# Nanobody design against Shewanella nuclear transport factor 2

The target, nuclear transport factor 2 from Shewanella: MISEQFGLGVVSSYIEFLNTGNFEGIASLYSKNAIVEDPIGSDKIVGRTAIRDFYRQAVLGVHQVNQLGQVRVANNEIAFPFEVILANDPTLTISVIDTFKLNDEGEIDTMRAFWGPGNVTSL

The starting nanobody, numbered sequentially along the chain: QVQLQESGGGLVQAGGSLRLSCAASGTDFRIIFAGWYRQAPGKERELVASIDGDGSTNYADSVKGRFTISRDNAKNTVYLQMNSLKPEDTAVYYCAVVVDTKGRWFDVGRYWGQGTQVTVSS

A model of the two together, with the target as the first chain:
Amino acid sequence: MISEQFGLGVVSSYIEFLNTGNFEGIASLYSKNAIVEDPIGSDKIVGRTAIRDFYRQAVLGVHQVNQLGQVRVANNEIAFPFEVILANDPTLTISVIDTFKLNDEGEIDTMRAFWGPGNVTSL
Amino acid sequence: QVQLQESGGGLVQAGGSLRLSCAASGTDFRIIFAGWYRQAPGKERELVASIDGDGSTNYADSVKGRFTISRDNAKNTVYLQMNSLKPEDTAVYYCAVVVDTKGRWFDVGRYWGQGTQVTVSS
């Protein structure tokens, strides 16, 4: 059902939507009952409505998102490294690995973001 | 919101020492890294020293060997020990911290103190 090329397209869309402030586009990538954990260890955000509200705030913090390496697609799961340069202070950068687990319809059911204090850097 | 309280500035003779302190207060925050900056009259603000969350430090060439940055995580306080002070060290010194207040990456931000005057007389 989920091809490698489709998975690459999900990541490309996710990054483009972050860079363009398109939180509605981001929300449309998620299934109705999806779960976001960002960062790992935080309270889970459940459901497309709550996820949309989360990304509405998140896109305001983006100066630039850059993919840092190859996207990995395996079965229905995706992992990719990227960095976020912060809008409020573009001298600050956060290095993140996201994972997506897709459903059979190609929607994100689960997103987990791996970052912590050691991934925050400053020029 | 995180608030910073700087202290320890003042007037000192050349060759003397001062210790600056920067206490961060607020709720549910964590200091990721911190720095001391200075701005002399007619000059741009410059980084003097920085310390990250794992304790790694960085210094401007003009202060290496004379200044030491440190932090006390239990007290949320950052220090700058300034030894062998010179008249050219005269400036307003600013503390800045990068904090995480909610565990969300877009809530990461840099906060500045109001500054403390250091004057080194010859």

Every structure and binding effect described here is a computational prediction, not a measurement.

Round 1. Computed for glutamine in place of the binder's Asp100 and isoleucine in place of Arg104, both in CDR3: weaker binding. Gln100 leans more fully on the target's Trp115 and Ile104 reaches its Phe54, but the hydrogen bond from Arg104 to target Gln57 is gone. The binder's Arg30 and Trp105 also slip off target Pro117 and Gly61, respectively. The new contacts apparently do not repay these losses, and the starting design remains the running best.

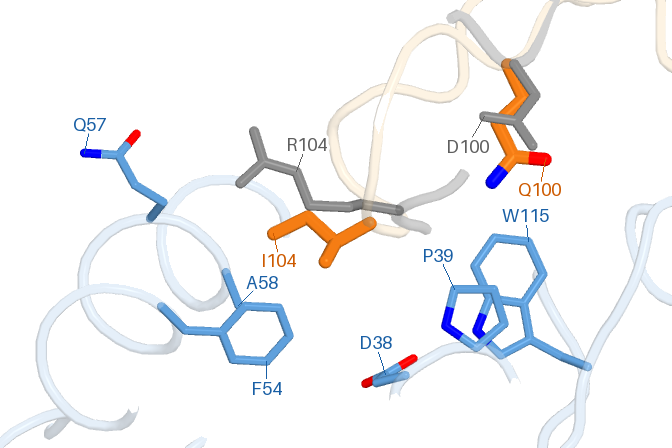
Isoleucine in place of Arg104 and glutamine in place of Asp100 near target Phe54, Gln57 and Trp115, with old side chains gray, new ones orange and target residues blue. These views use one predicted model apiece and draw its polar contacts as dashes; the discussion ignores those that don't recur across predictions.

Round 2. With alanine in place of Phe33 in CDR1 and leucine in place of Trp105 in CDR3, the binder's predicted hold is far weaker. Ala33 gives up the target's Val120 and Ser122. Leu105 keeps target Val84 and Trp115 and gains Ile94, but loses Ala58, Gly61, Val62 and Leu86. Both swaps shrink a hydrophobic side chain, which probably leaves greasy surface uncovered.

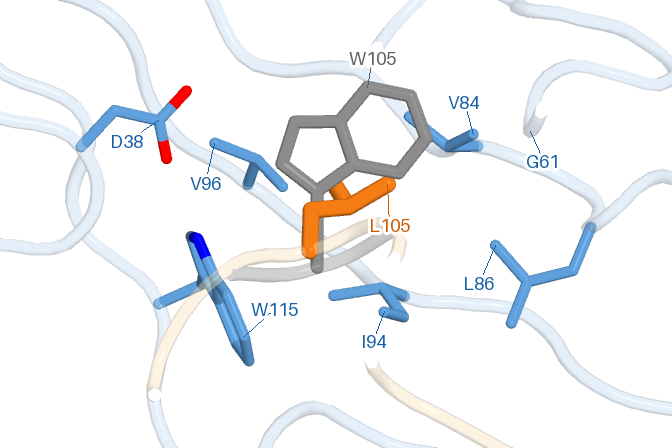
Leucine in place of Trp105, with target Gly61, Val84, Leu86, Ile94 and Trp115.

Round 3. Tryptophan in place of Phe33, glycine in place of Asp100, proline in place of Gly103 and leucine in place of Phe106 are together likely a major setback. The variant cannot be placed reliably on the target, so there are no new contacts to read. The Phe106 ring had covered the target's helical Phe54, Gln57 and Ala58, and the glycine and proline swaps could reshape CDR3.

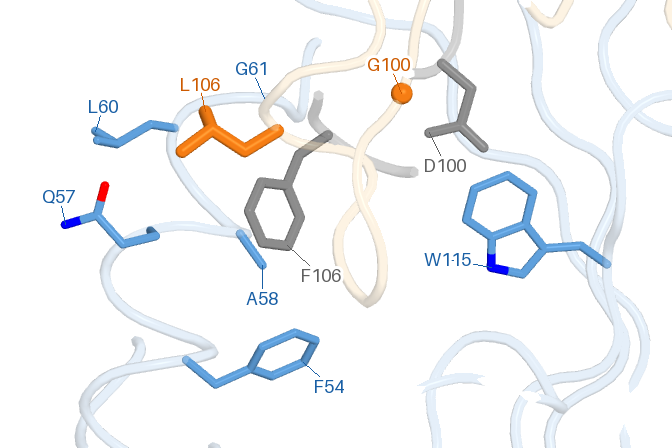
Leucine in place of Phe106 and glycine in place of Asp100, with target Phe54, Gln57, Ala58 and Trp115.

Round 4. Alanine in place of Arg30, tyrosine in place of Arg104, leucine in place of Val108 and tryptophan in place of Gly109 give much weaker computed binding. Ala30 leaves the target's Pro117, and Tyr104 trades the Gln57 hydrogen bond for contact with Phe54. Leu108 adds target Val120 just as the binder's Phe33 loses it, while Trp109 meets target Asn88. The extra bulk may shift the fit, though no single swap can be blamed.

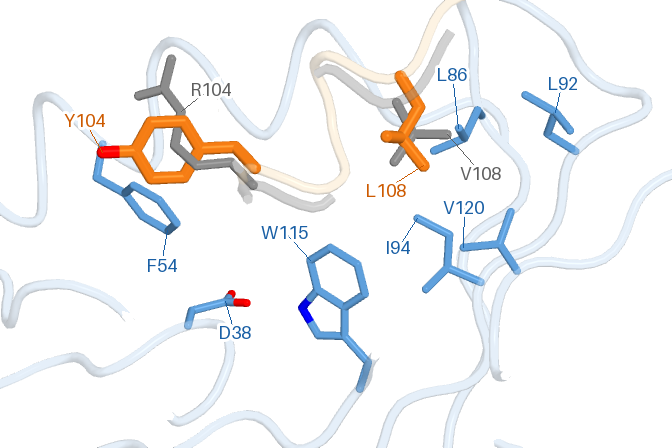
Leucine in place of Val108 and tyrosine in place of Arg104, with target Phe54, Leu86, Ile94 and Val120.

Round 5. With alanine in place of Gly53 in CDR2 and isoleucine in place of Val108 in CDR3, the modelled hold is stronger. Position 53 makes no lasting contact before or after. Ile108 keeps the target's Leu86 and exchanges Ile94 for Trp115 and Val120, while the binder's Arg30 leaves Pro117. A slightly longer branched chain plausibly suits this hydrophobic surface, although alanine could also help by stiffening its loop. Both swaps enter the running best.

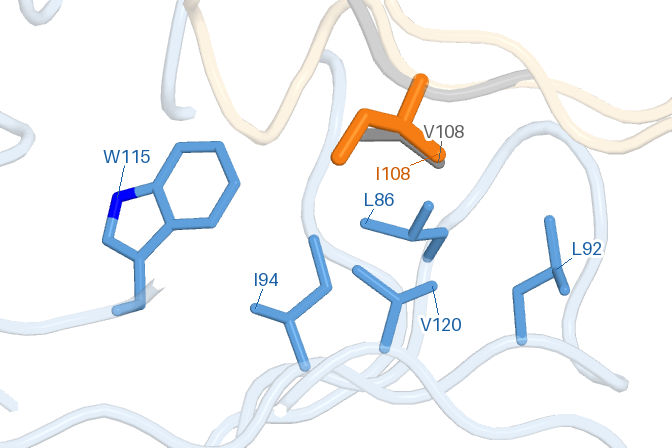
Isoleucine in place of Val108, with target Leu86, Ile94, Trp115 and Val120.

Round 6. Phenylalanine in place of both Ile32 and Val98, asparagine in place of Phe106 and tyrosine in place of Arg110 are likely a large step backward. The modelled docking becomes uncertain. In the running best, Arg110 forms a salt bridge with the target's Asp89 and hydrogen bonds to its Thr91 and Ser122. Tyrosine cannot supply that charge, and asparagine is a small, polar substitute for a ring, so there are several possible causes.

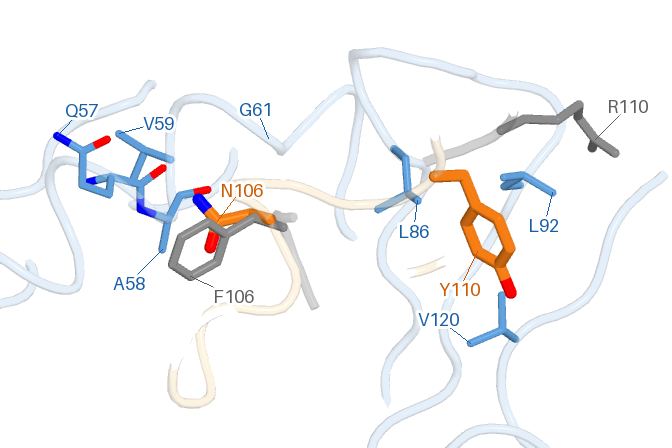
Asparagine in place of Phe106 and tyrosine in place of Arg110, with target Gln57, Ala58, Leu92 and Val120.

Round 7. Computed for glutamate in place of Asp100, histidine in place of Arg104, tyrosine in place of Trp105 and isoleucine in place of Arg110: far weaker binding. No dependable arrangement of the complex emerges. Both replaced arginines had made polar links to the target, and tyrosine brings a hydroxyl to a position surrounded by the target's Val62, Val84, Leu86 and Ile94. Either kind of change could be costly.

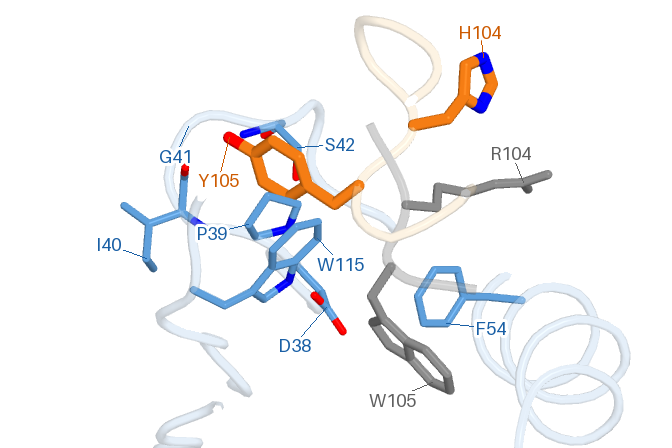
Tyrosine in place of Trp105 and histidine in place of Arg104, laid onto the earlier design's pose, with target Asp38, Pro39, Phe54 and Trp115.

Round 8. With serine in place of Val98 and alanine in place of Gly103, the predicted hold is much weaker. The binder's position on the target is again unresolved. Val98 had rested against target Leu92, while Gly103 only grazed Asp38, Pro39 and Trp115. Such modest contacts hardly explain the drop, so I suspect one or both residues support the shape of CDR3.

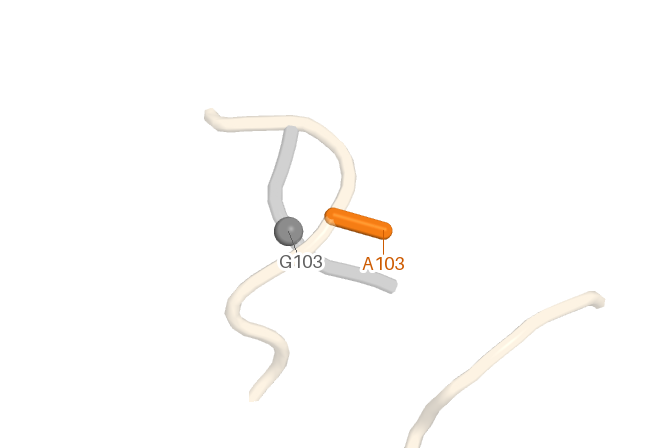
Alanine in place of Gly103, with no target residue close enough to be drawn.

Round 9. Isoleucine in place of Phe33 is likely an improvement. The new side chain keeps the target's Val120 and touches Thr121 instead of Ser122. This swap stands alone, so the gain is its own, perhaps because a compact, branched hydrophobe sits against this strand better than a flat ring does. Ile33 joins the running best.

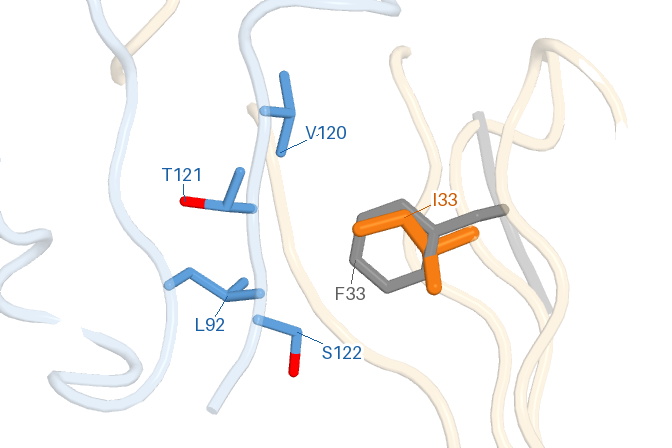
Isoleucine in place of Phe33, with target Val120, Thr121 and Ser122.

Round 10. Computed for serine in place of Arg30: essentially unaltered binding. Arg30, whose contact with the target's Pro117 comes and goes between models, touches it in the running best, and serine does not. That contact therefore seems to be worth little. The running best keeps its arginine.

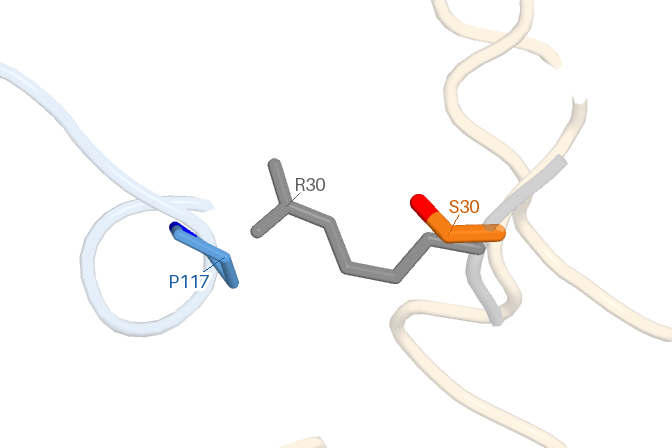
Serine in place of Arg30, with target Pro117.

Round 11. With phenylalanine in place of Ile32, asparagine in place of Val98, glutamate in place of Gly103 and tyrosine in place of Phe106, the modelled hold is far weaker. The complex is too uncertain to assign contacts. As in round 8, position 98 turns polar and Gly103 gains a side chain, so the cause may be shared. A ring at 32 might also crowd the target's Pro117 and Val120.

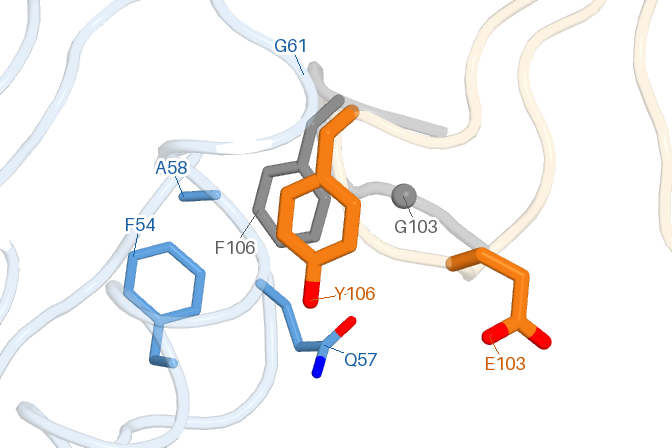
Tyrosine in place of Phe106 and glutamate in place of Gly103, with target Phe54, Gln57, Ala58 and Gly61.

Round 12. Tyrosine in place of Trp105 with glycine in place of Arg110 is likely a severe setback. The variant finds no convincing seat on the target. Glycine cannot provide the salt bridge to target Asp89 or the side-chain hydrogen bonds, and tyrosine again offers a hydroxyl to a largely nonpolar site. The same positions changed together in round 7, so their effects remain entangled.

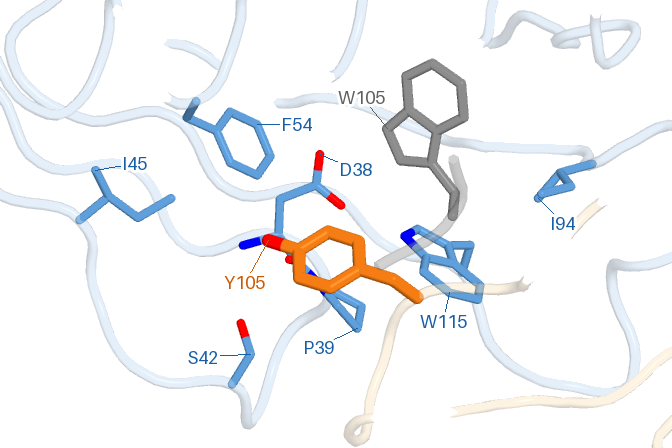
Tyrosine in place of Trp105, laid onto the earlier design's pose, with target Pro39, Phe54, Ile94 and Trp115.

Round 13. Arginine in place of both Ile32 and Gly103, leucine in place of Ile33 and threonine in place of Ile108 give much weaker computed binding. With no trustworthy docking, only the old contacts can guide us. The isoleucines at 32, 33 and 108 all met the target's Val120, and putting charge or a hydroxyl there probably spoils a hydrophobic cluster.

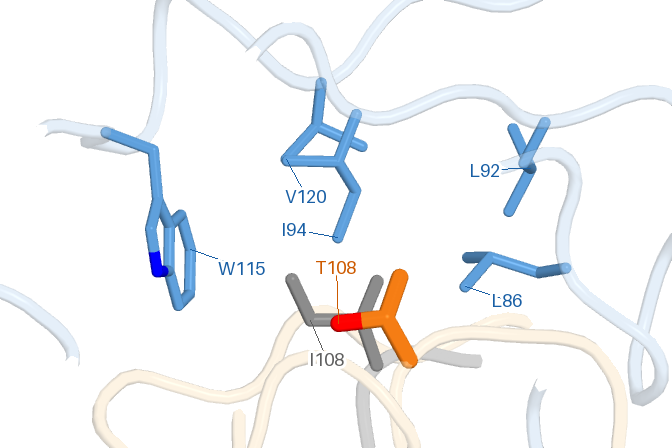
Threonine in place of Ile108, with target Leu86, Trp115 and Val120.

Round 14. With phenylalanine in place of Arg104, tyrosine in place of Phe106, serine in place of Ile108 and methionine in place of Gly109, the predicted hold is far weaker. Phe104 trades the hydrogen bond to the target's Gln57 for contact with Asp38 and Phe54. Tyr106 loses target Phe54 but gains a backbone hydrogen bond to Asn88. Ser108 abandons target Leu86, Trp115 and Val120 and merely brushes Asn88. Met109 picks up Val120, but this seems poor compensation for the lost hydrophobic cover.

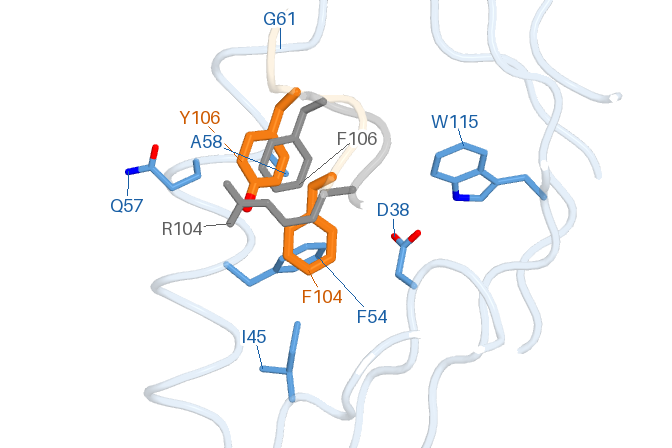
Tyrosine in place of Phe106 and phenylalanine in place of Arg104, with target Asp38, Phe54, Gln57 and Ala58.

Round 15. Leucine in place of Ile32 is likely a wash. It touches the target's Pro117 and Val120 just as isoleucine does, suggesting that this spot accepts either branching pattern in a hydrophobe of this size. Ile32 stays in the running best.

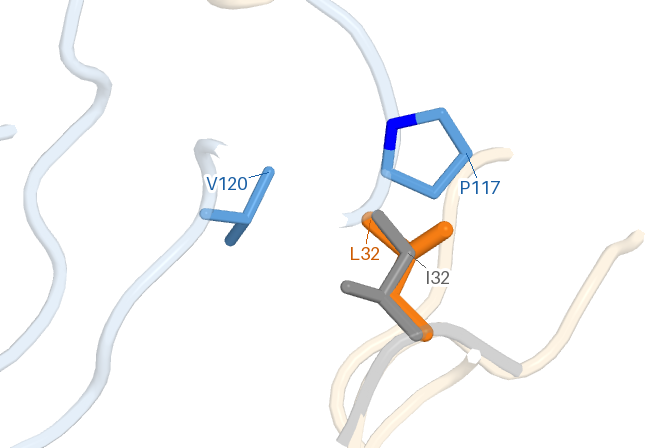
Leucine in place of Ile32, with target Pro117 and Val120.

Round 16. Computed for asparagine in place of both Asp54 and Asp100, lysine in place of Asn58 and phenylalanine in place of Trp105: tighter binding. In CDR2, Asn54 and Lys58 form hydrogen bonds to the backbone of target Gly118 and Ser122, respectively, where their predecessors had no lasting contact. Asn100 grazes target Trp115, and Phe105 keeps all of tryptophan's partners except Gly61. The binder's Ile108 moves from target Val120 to Ile94, and Arg110 leaves Leu92. The new hydrogen bonds are an attractive explanation, as is a more positive binder facing an acidic target, but no swap is isolated. All four are kept.

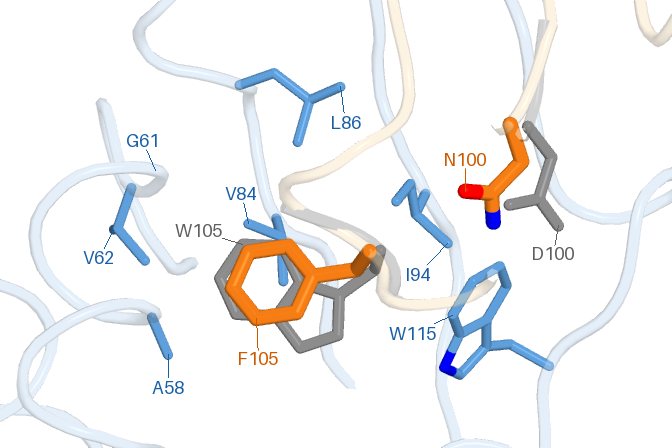
Phenylalanine in place of Trp105 and asparagine in place of Asp100, with target Ala58, Val62, Val84, Leu86, Ile94 and Trp115.

The round 16 design is the overall best. It carries Ile33, Ala53, Asn54, Lys58, Asn100, Phe105 and Ile108, its interface is modelled with confidence, and its predicted binding is far better than the starting nanobody's.

Its sequence: QVQLQESGGGLVQAGGSLRLSCAASGTDFRIIIAGWYRQAPGKERELVASIDANGSTKYADSVKGRFTISRDNAKNTVYLQMNSLKPEDTAVYYCAVVVNTKGRFFDIGRYWGQGTQVTVSS

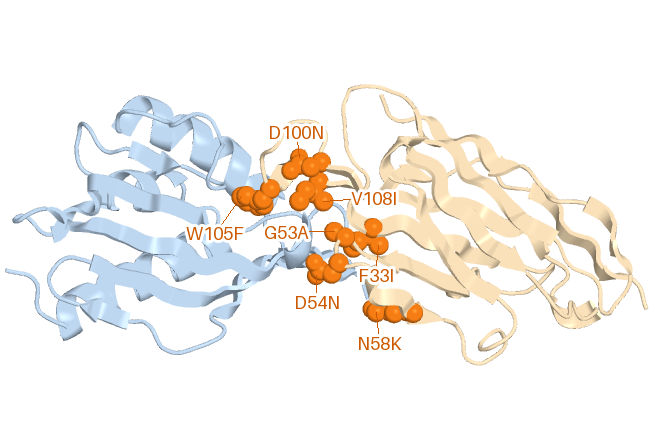
The whole final complex, with the target pale blue, the binder pale orange and side chains that differ from the start as orange spheres.

For this target, the predictions favor a hydrophobic CDR3 core. Binder position 105 suits phenylalanine or tryptophan against the target's Ala58, Val62, Val84, Leu86, Ile94 and Trp115. Beside it, Phe106 covers target Phe54, Gln57 and Ala58, Ile108 meets Leu86, Ile94 and Trp115, and Val98 rests on Leu92. In CDR1 they favor medium aliphatic side chains around target Val120: isoleucine or leucine at 32, and isoleucine over phenylalanine at 33.

Around that core, the favored design sets Ala53 against target Pro117 and reaches the target's backbone with the hydrogen-bond donors Asn54 and Lys58. Its Arg110 pairs with target Asp89 and bonds to Thr91 and Ser122. The binder's Arg30 appears dispensable.

The predictions argue against polar residues at 98 or 108, leucine or tyrosine at 105, bulk at 32 or 109, and replacing Gly103, Arg104, Phe106 or Arg110. Each of those changes was tried only alongside others, so they are cautions rather than individually established rules.